Scientist: The target is a CENP-V/GFA domain-containing protein from Gammaproteobacteria, and the binder is a 91-residue minibinder.

Target sequence: MKGYCLCGDVSFLLTGDLPAIYQCHCSLCRRVSGSSSNSAIIVPFEQFKWLSGAINNDSGQQGIRSFSTKTGFKSDFCLHCGSPVPNLSADSRHYWVPAGLLEGPMKTQVKAHVYTNSRAEWDTAFIKDDVEKFAEMPSEQEWLALNNTNKG

Starting binder: GQKIEMTEENLEKFFEVVKEDIAKKLKKAPYTPFLFNVVQEAIERMEEKLRKKYGVSEKEERKFLKYVDEHEGELMDLVKEEIERRLRASQ

The two are predicted to dock like this:
């Protein structure tokens, strides 16, 4: 599954079986996305490859800029168009991937809403859907169970 | 009724509750990207509790947020310790 930012300067490839998409309703995710939630997938380091924009190209320019909060929350975005782009986790074992950048045949789907206790007051439509809801973060075991059903 | 004021003692007390909540929840998070959400959410849950349960005024709430900002290095240390613990466990 391929992904790219709005202008196309930053692009990447996801390989293998993909884990479930989650939607996080916490205030950080709402602010960084400018939306009701941040839809994302977290993939093992080995399932992710940059195609363009993340490393120096022939011109020697990197196409990604970072913002970090004082507590270490990191937001990477395309230097040209501002789209949020993937970033490597602090332990270097996973990539966090904005799901809205993904293009191609459906290989994964939304399986969880997390931090629903922090949703915007106006965001009530998802409450009725069939997707699993967690007031806060699911446990590791609950998360793994959700990803197993994604293989169907 | 009388509202809780953000004395030095109360600031320290509430901040310690936030740190304990964070430390507990960091161990449960499935992936390291989520650790930072844990920190922000714990702070926001305390803000809501101060307003709704303890009736803290907006002015007194700002004192708490300023105290959190001045001591955020302690919250960052909790996250760093958990990341290091996970790295050691994977060796």
């Amino acid at each position: 599954m391929k992904g790219y930012c709005l202008c196309g300067d930053v692009s990447f490839l996801l390989t293998g079986d993909l884990p479930a998409i989650y939607q996080c309703h916490c205030s950080l995710c709402r602010r960084v996305s400018g939306s009701s939630s941040n839809s994302a997938i977290i993939v093992p380091f080995e399932q992710f490859k940059w195609l363009s924009g993340a490393i120096n190209n022939d011109s020697g320019q990197q196409g990604i800029r970072s913002f970090s909060t004082k507590t270490g929350f990191k937001s990477d975005f395309c230097l040209h168009c501002g789209s949020p782009v993937p970033n490597l986790s602090a332990d270097s074992r996973h990539y966090w991937v904005p799901a809205g950048l993904l293009e191609g045949p459906m290989k994964t789907q939304v399986k969880a809403h997390v931090y629903t206790n922090s949703r915007a007051e106006w965001d009530t439509a998802f409450i009725k859907d069939d997707v699993e809801k967690f007031a806060e973060m699911p446990s590791e075991q609950e998360w793994l169970a959700l990803n197993n059903t994604n293989k169907g | 009724g009388q509202k809780i004021e953000m004395t030095e003692e109360n600031l320290e007390k509430f901040f310690e509750v936030v740190k304990e909540d964070i430390a507990k929840k960091l161990k449960k998070a499935p992936y390291t990207p989520f650790l930072f959400n844990v920190v922000q959410e714990a702070i926001e849950r305390m803000e809501e509790k101060l307003r709704k349960k303890y009736g803290v005024s907006e002015k007194e709430e700002r004192k708490f947020l300023k105290y959190v900002d001045e001591h955020e290095g302690e919250l960052m240390d909790l996250v760093k310790e958990e990341i290091e613990r996970r790295l050691r466990a994977s060796q």

What is the site like?

Colleague: It includes a hydrophobic patch around the target's Y22, I42, M137 and W143, flanked by loops bearing K70, T71 and D91. The binder meets it mainly with helix 2, the preceding loop and helix 3. All structures and outcomes here are computed, not measured.

Scientist: Does F34W/Q40R/E72M retain less affinity than the starting design, our baseline?

Colleague: Yes, it is predicted to retain less, so the baseline stays. The binder's F34 originally rests against target Y22, I42 and M137, its Q40 against L28, and its E72 against K70. The variant has no reliable pose, so no single change can be blamed.

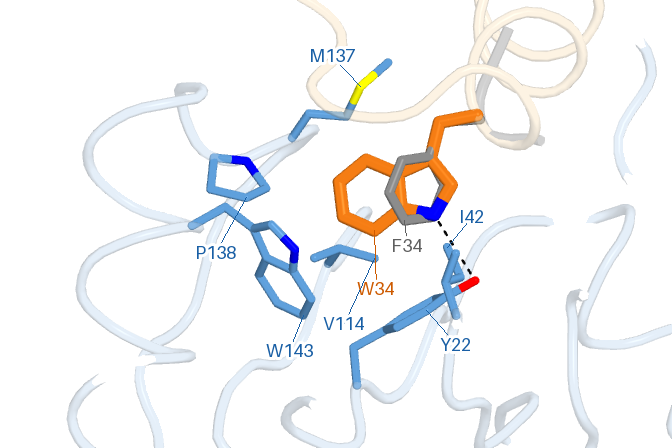
F34W near target Y22, I42 and M137, with the old side chain gray, the new one orange and target residues blue. Dashes in these pictures mark polar contacts in a single prediction; a bond that most other predictions lack is treated as absent in the text.

Scientist: True or false: P33I/V79Q/I83V weakens binding.

Colleague: False, predicted binding strengthens, and this becomes the baseline. The binder's I33 keeps proline's contacts with target I42 and S89 and adds W96. Its Q79 hydrogen-bonds to the target's T71 backbone, which valine's side chain cannot do, while V83 makes no lasting contact. Either gain could contribute.

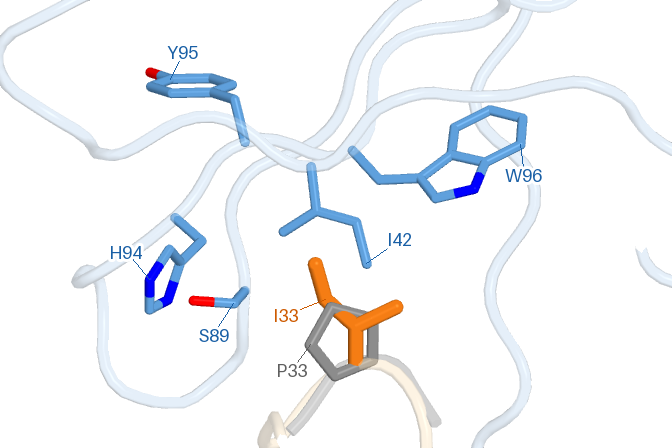
P33I beside target I42, S89 and W96.

Scientist: Is binding impaired by M76L?

Colleague: No, it is predicted to improve, and we keep the change. Both side chains lie against target T71, while the binder's R45 shifts from target E136 to N117. Leucine is less flexible and may cost less to hold in place, but the contacts offer no clear explanation.

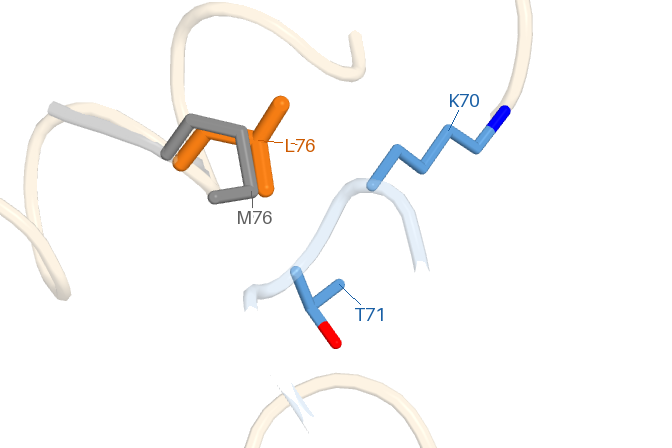
M76L beside target K70 and T71.

Scientist: Which binds more strongly, P30N/T32N/V39L or the baseline?

Colleague: The baseline, by a wide predicted margin. Binder position 30 trades packing against target M137, E140 and W143 for a hydrogen bond to E140. The binder's N32 adds hydrogen bonds to target S89 and H94, and L39 still meets T71. Polar groups must shed water to pair up, so the new bonds may not repay the lost packing.

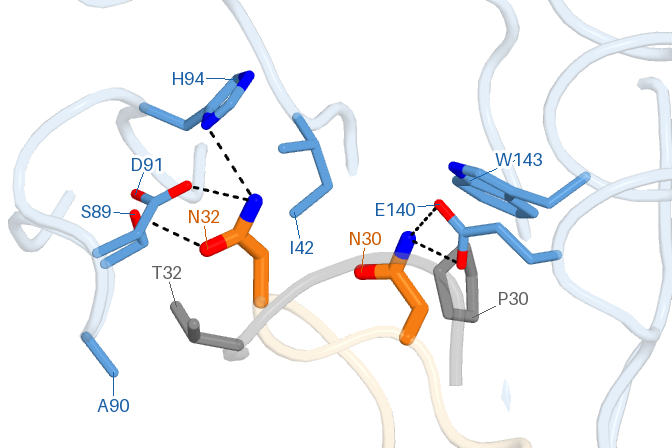
T32N and P30N among target S89, D91, H94 and E140.

Scientist: Does N37M disrupt association?

Colleague: Yes, predicted association weakens, so we drop it. The binder's N37 touches target F73, and methionine adds C26 and Y115. The contacts don't explain the loss, though this spot may prefer a polar amide.

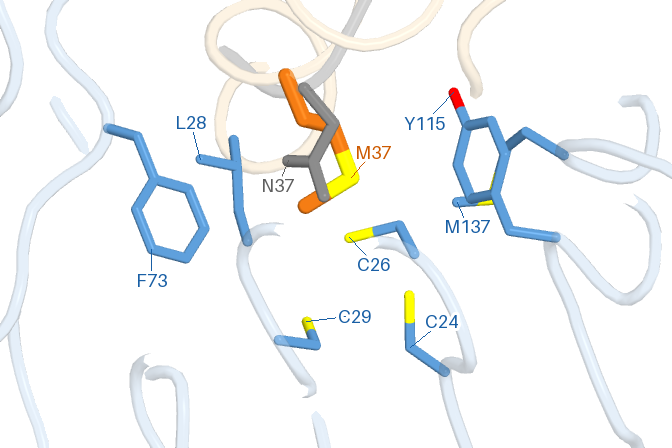
N37M near target C26, F73 and Y115.

Scientist: Does E44Q retain less affinity than the baseline?

Colleague: Yes, less is predicted, and the binder keeps E44. Both side chains hydrogen-bond to target S27. The negative charge may strengthen that bond or complement the target's nearby R30.

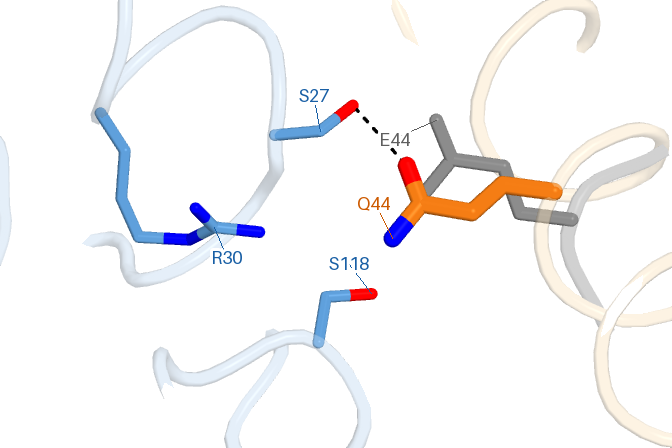
E44Q near target S27 and R30.

Scientist: True or false: P30Y/Q79Y/L87N makes a weaker binder.

Colleague: True, much weaker in the prediction, so the baseline stands. The binder's Y30 reaches target L144 but leaves M137. Its Y79 gives up the bond to the target's T71 backbone, and N87 only grazes D91, where leucine packed. Binder Y31 also loses its hydrogen bond to target W143. Any of these losses could matter.

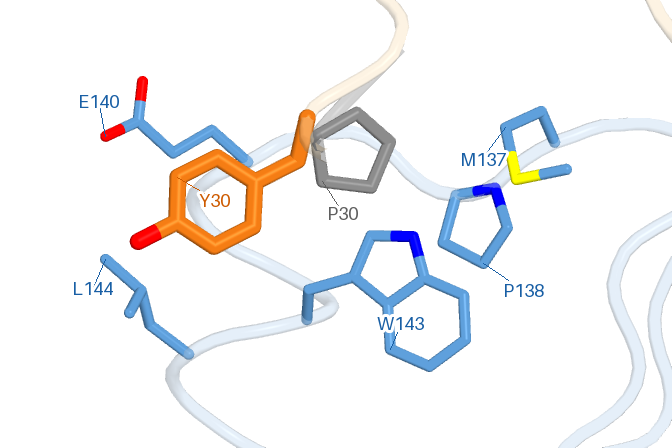
P30Y near target E140, W143 and L144.

Scientist: Is binding impaired by Y31V?

Colleague: No, the model favors it, and it joins the baseline. The binder's tyrosine touches target I42, H94 and W143, hydrogen-bonding to the last, whereas valine keeps only H94. However, binder K25 and A29 now pack against target M137, so the smaller residue may let this stretch settle differently.

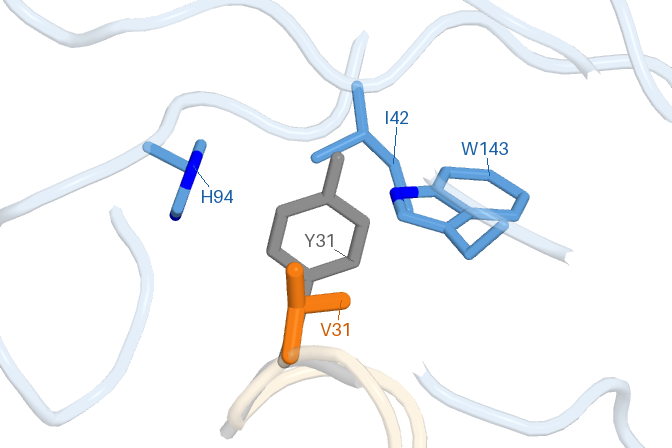
Y31V beside target I42, H94 and W143.

Scientist: Rank F36G/E72A/S90A against the baseline.

Colleague: The variant is predicted to bind more strongly and takes over. Removing the binder's F36 ring sacrifices packing on target G72, F73 and A90. Binder A72 now rests against target K70, and binder position 90 still just brushes R93. Meanwhile, binder T32 gains hydrogen bonds to the target backbone at A90 and D91. Less bulk may allow closer seating, though no change is isolated.

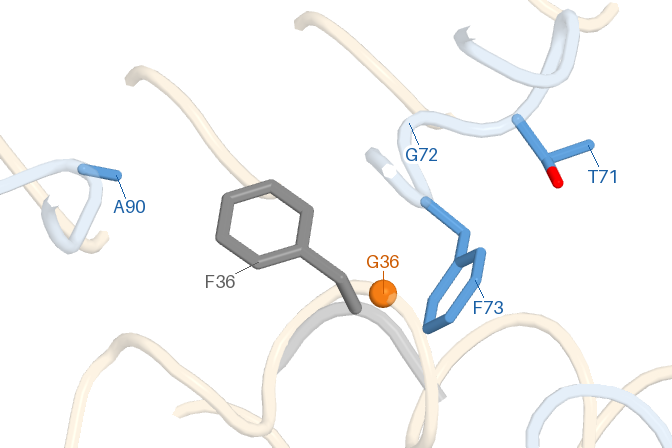
F36G near target G72, F73 and A90.

Scientist: Does Q40R/A72E/L76F disrupt association?

Colleague: Yes, severely in the prediction, so we discard it. The binder's R40 hydrogen-bonds to target S27 but brings its positive charge near target R31. Binder E72 and F76 spread onto target T71 and G72 respectively, while binder T32 loses both backbone bonds. Repulsion and crowding are both plausible causes.

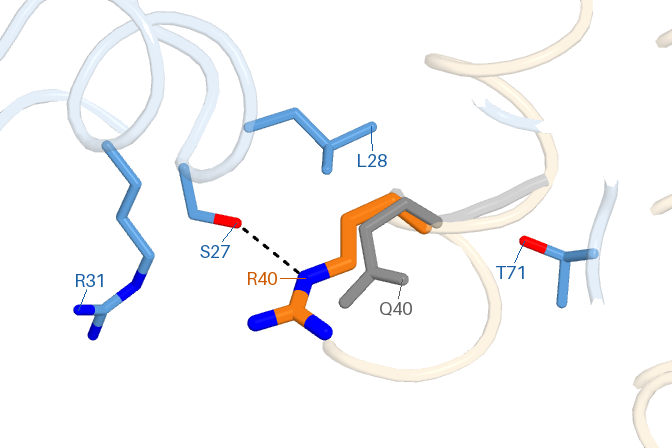
Q40R near target S27, L28 and R31.

Scientist: Does V31Y/E41V/H71N retain less affinity than the baseline?

Colleague: No, it is predicted to hold more, and we adopt it. The binder's restored Y31 regains its packing and hydrogen bond with target W143. Its V41 keeps target Y115 but loses C26 and the bond to S118, while N71 makes no lasting contact. Binder R45 replaces K25 in a salt bridge with target E136. Since valine did better at 31 earlier, tyrosine may suit the new surroundings, or the other changes may carry the gain.

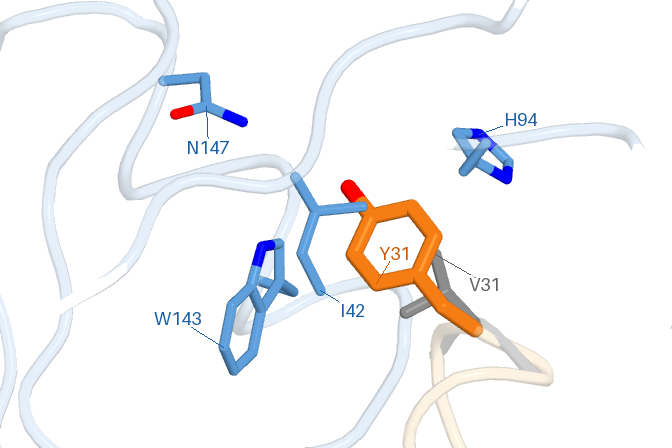
V31Y beside target I42, H94 and W143.

Scientist: True or false: P30I weakens binding.

Colleague: True, predicted binding falls sharply, so proline stays. Isoleucine abandons target M137, E140 and W143 for P138 and S139, and binder F34 loses target W143 too. Hydrophobicity alone seems insufficient: proline's compact ring probably both fits here and shapes the binder's loop.

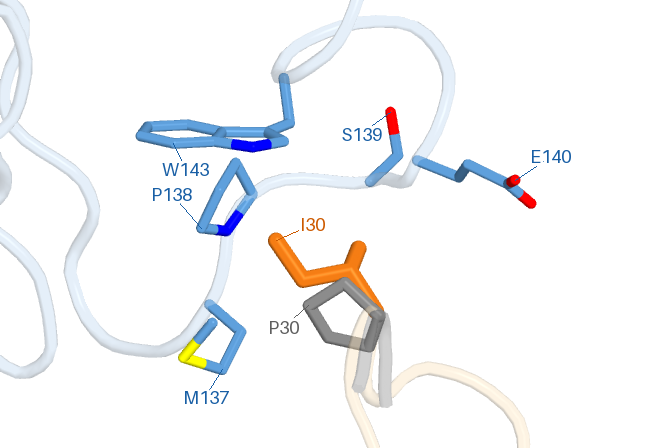
P30I near target P138, S139 and W143.

Scientist: Is binding impaired by N37Q?

Colleague: No, predicted binding is about the same, and the baseline stays. Both amides now touch target C26 and F73, and a new hydrogen bond from binder Q40 to target T71 brings no evident benefit. Given the methionine result, polarity may matter more than length here.

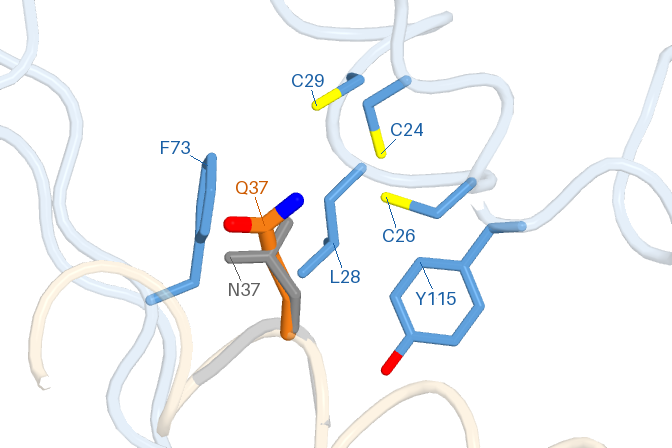
N37Q near target C26 and F73.

Scientist: Which binds more strongly, P30E/T32I/A72Y or the baseline?

Colleague: The baseline is predicted to be far stronger and remains. The variant has no trustworthy pose, so explanations are tentative. Binder E30 could repel target E140, binder I32 lacks the hydroxyl that bonds to target D91, and binder Y72 adds bulk beside target K70.

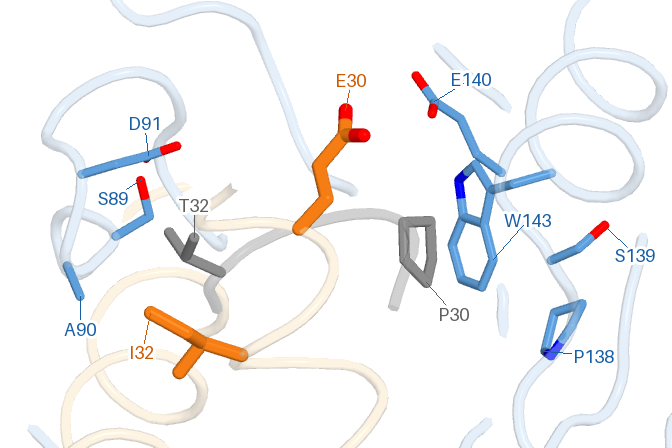
P30E and T32I laid onto the earlier design's pose, near target D91, E140 and W143.

Scientist: Does F34R/Q40L/V83F disrupt association?

Colleague: Yes, predicted association suffers greatly, and we reject it. The model cannot place this variant with confidence. The binder's F34 normally nestles among target Y22, I42, M137 and W143, where a charge would probably be costly. Changing binder Q40 beside target L28, or V83 beside target A90 and D91, may also hurt.

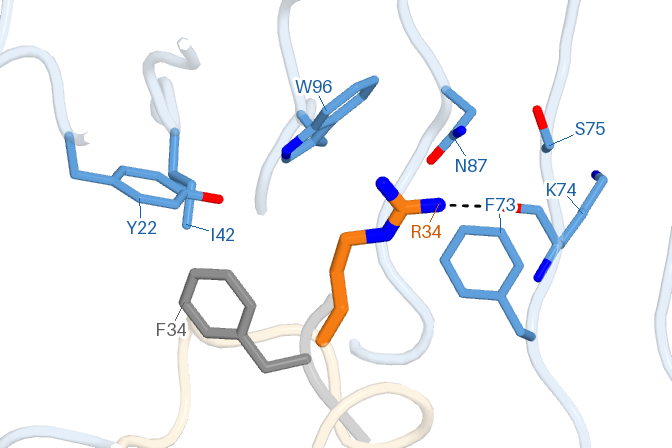
F34R near target Y22, I42 and W96.

Scientist: So which design is best overall?

Colleague: The one reached with V31Y/E41V/H71N. It has a confidently modelled interface and is predicted to bind far better than the starting design.

Final binder: GQKIEMTEENLEKFFEVVKEDIAKKLKKAPYTIFLGNVVQVAIERMEEKLRKKYGVSEKEERKFLKYVDENAGELLDLQKEEVERRLRAAQ

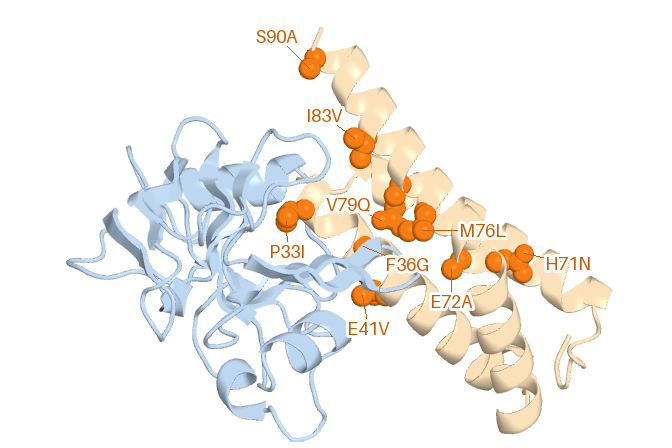
The final complex, with the target pale blue, the binder pale orange and side chains that differ from the start as orange spheres.

Scientist: What does this target want from a binder?

Colleague: The predictions favor a hydrophobic cluster of binder P30, I33 and F34 over the target's I42, W96, M137 and W143. The evidence for proline is strongest, since every variant replacing it fares far worse. Binder position 31 accommodates tyrosine or valine.

Around that cluster, they favor binder T32 hydrogen-bonding to the target's D91 loop, an amide at 37 and glutamate at 44 facing target S27. Binder L76 and Q79 engage target T71, and binder R45 pairs with target E136. Small residues at binder 36 and 72 and valine at 41 also appear suitable, though they arrive only in combinations.

They argue against methionine at binder 37 and neutralizing 44 and, less directly, against replacing F34, arginine at 40 or an aromatic ring at 76. Extra contacts alone do not assure better predicted binding.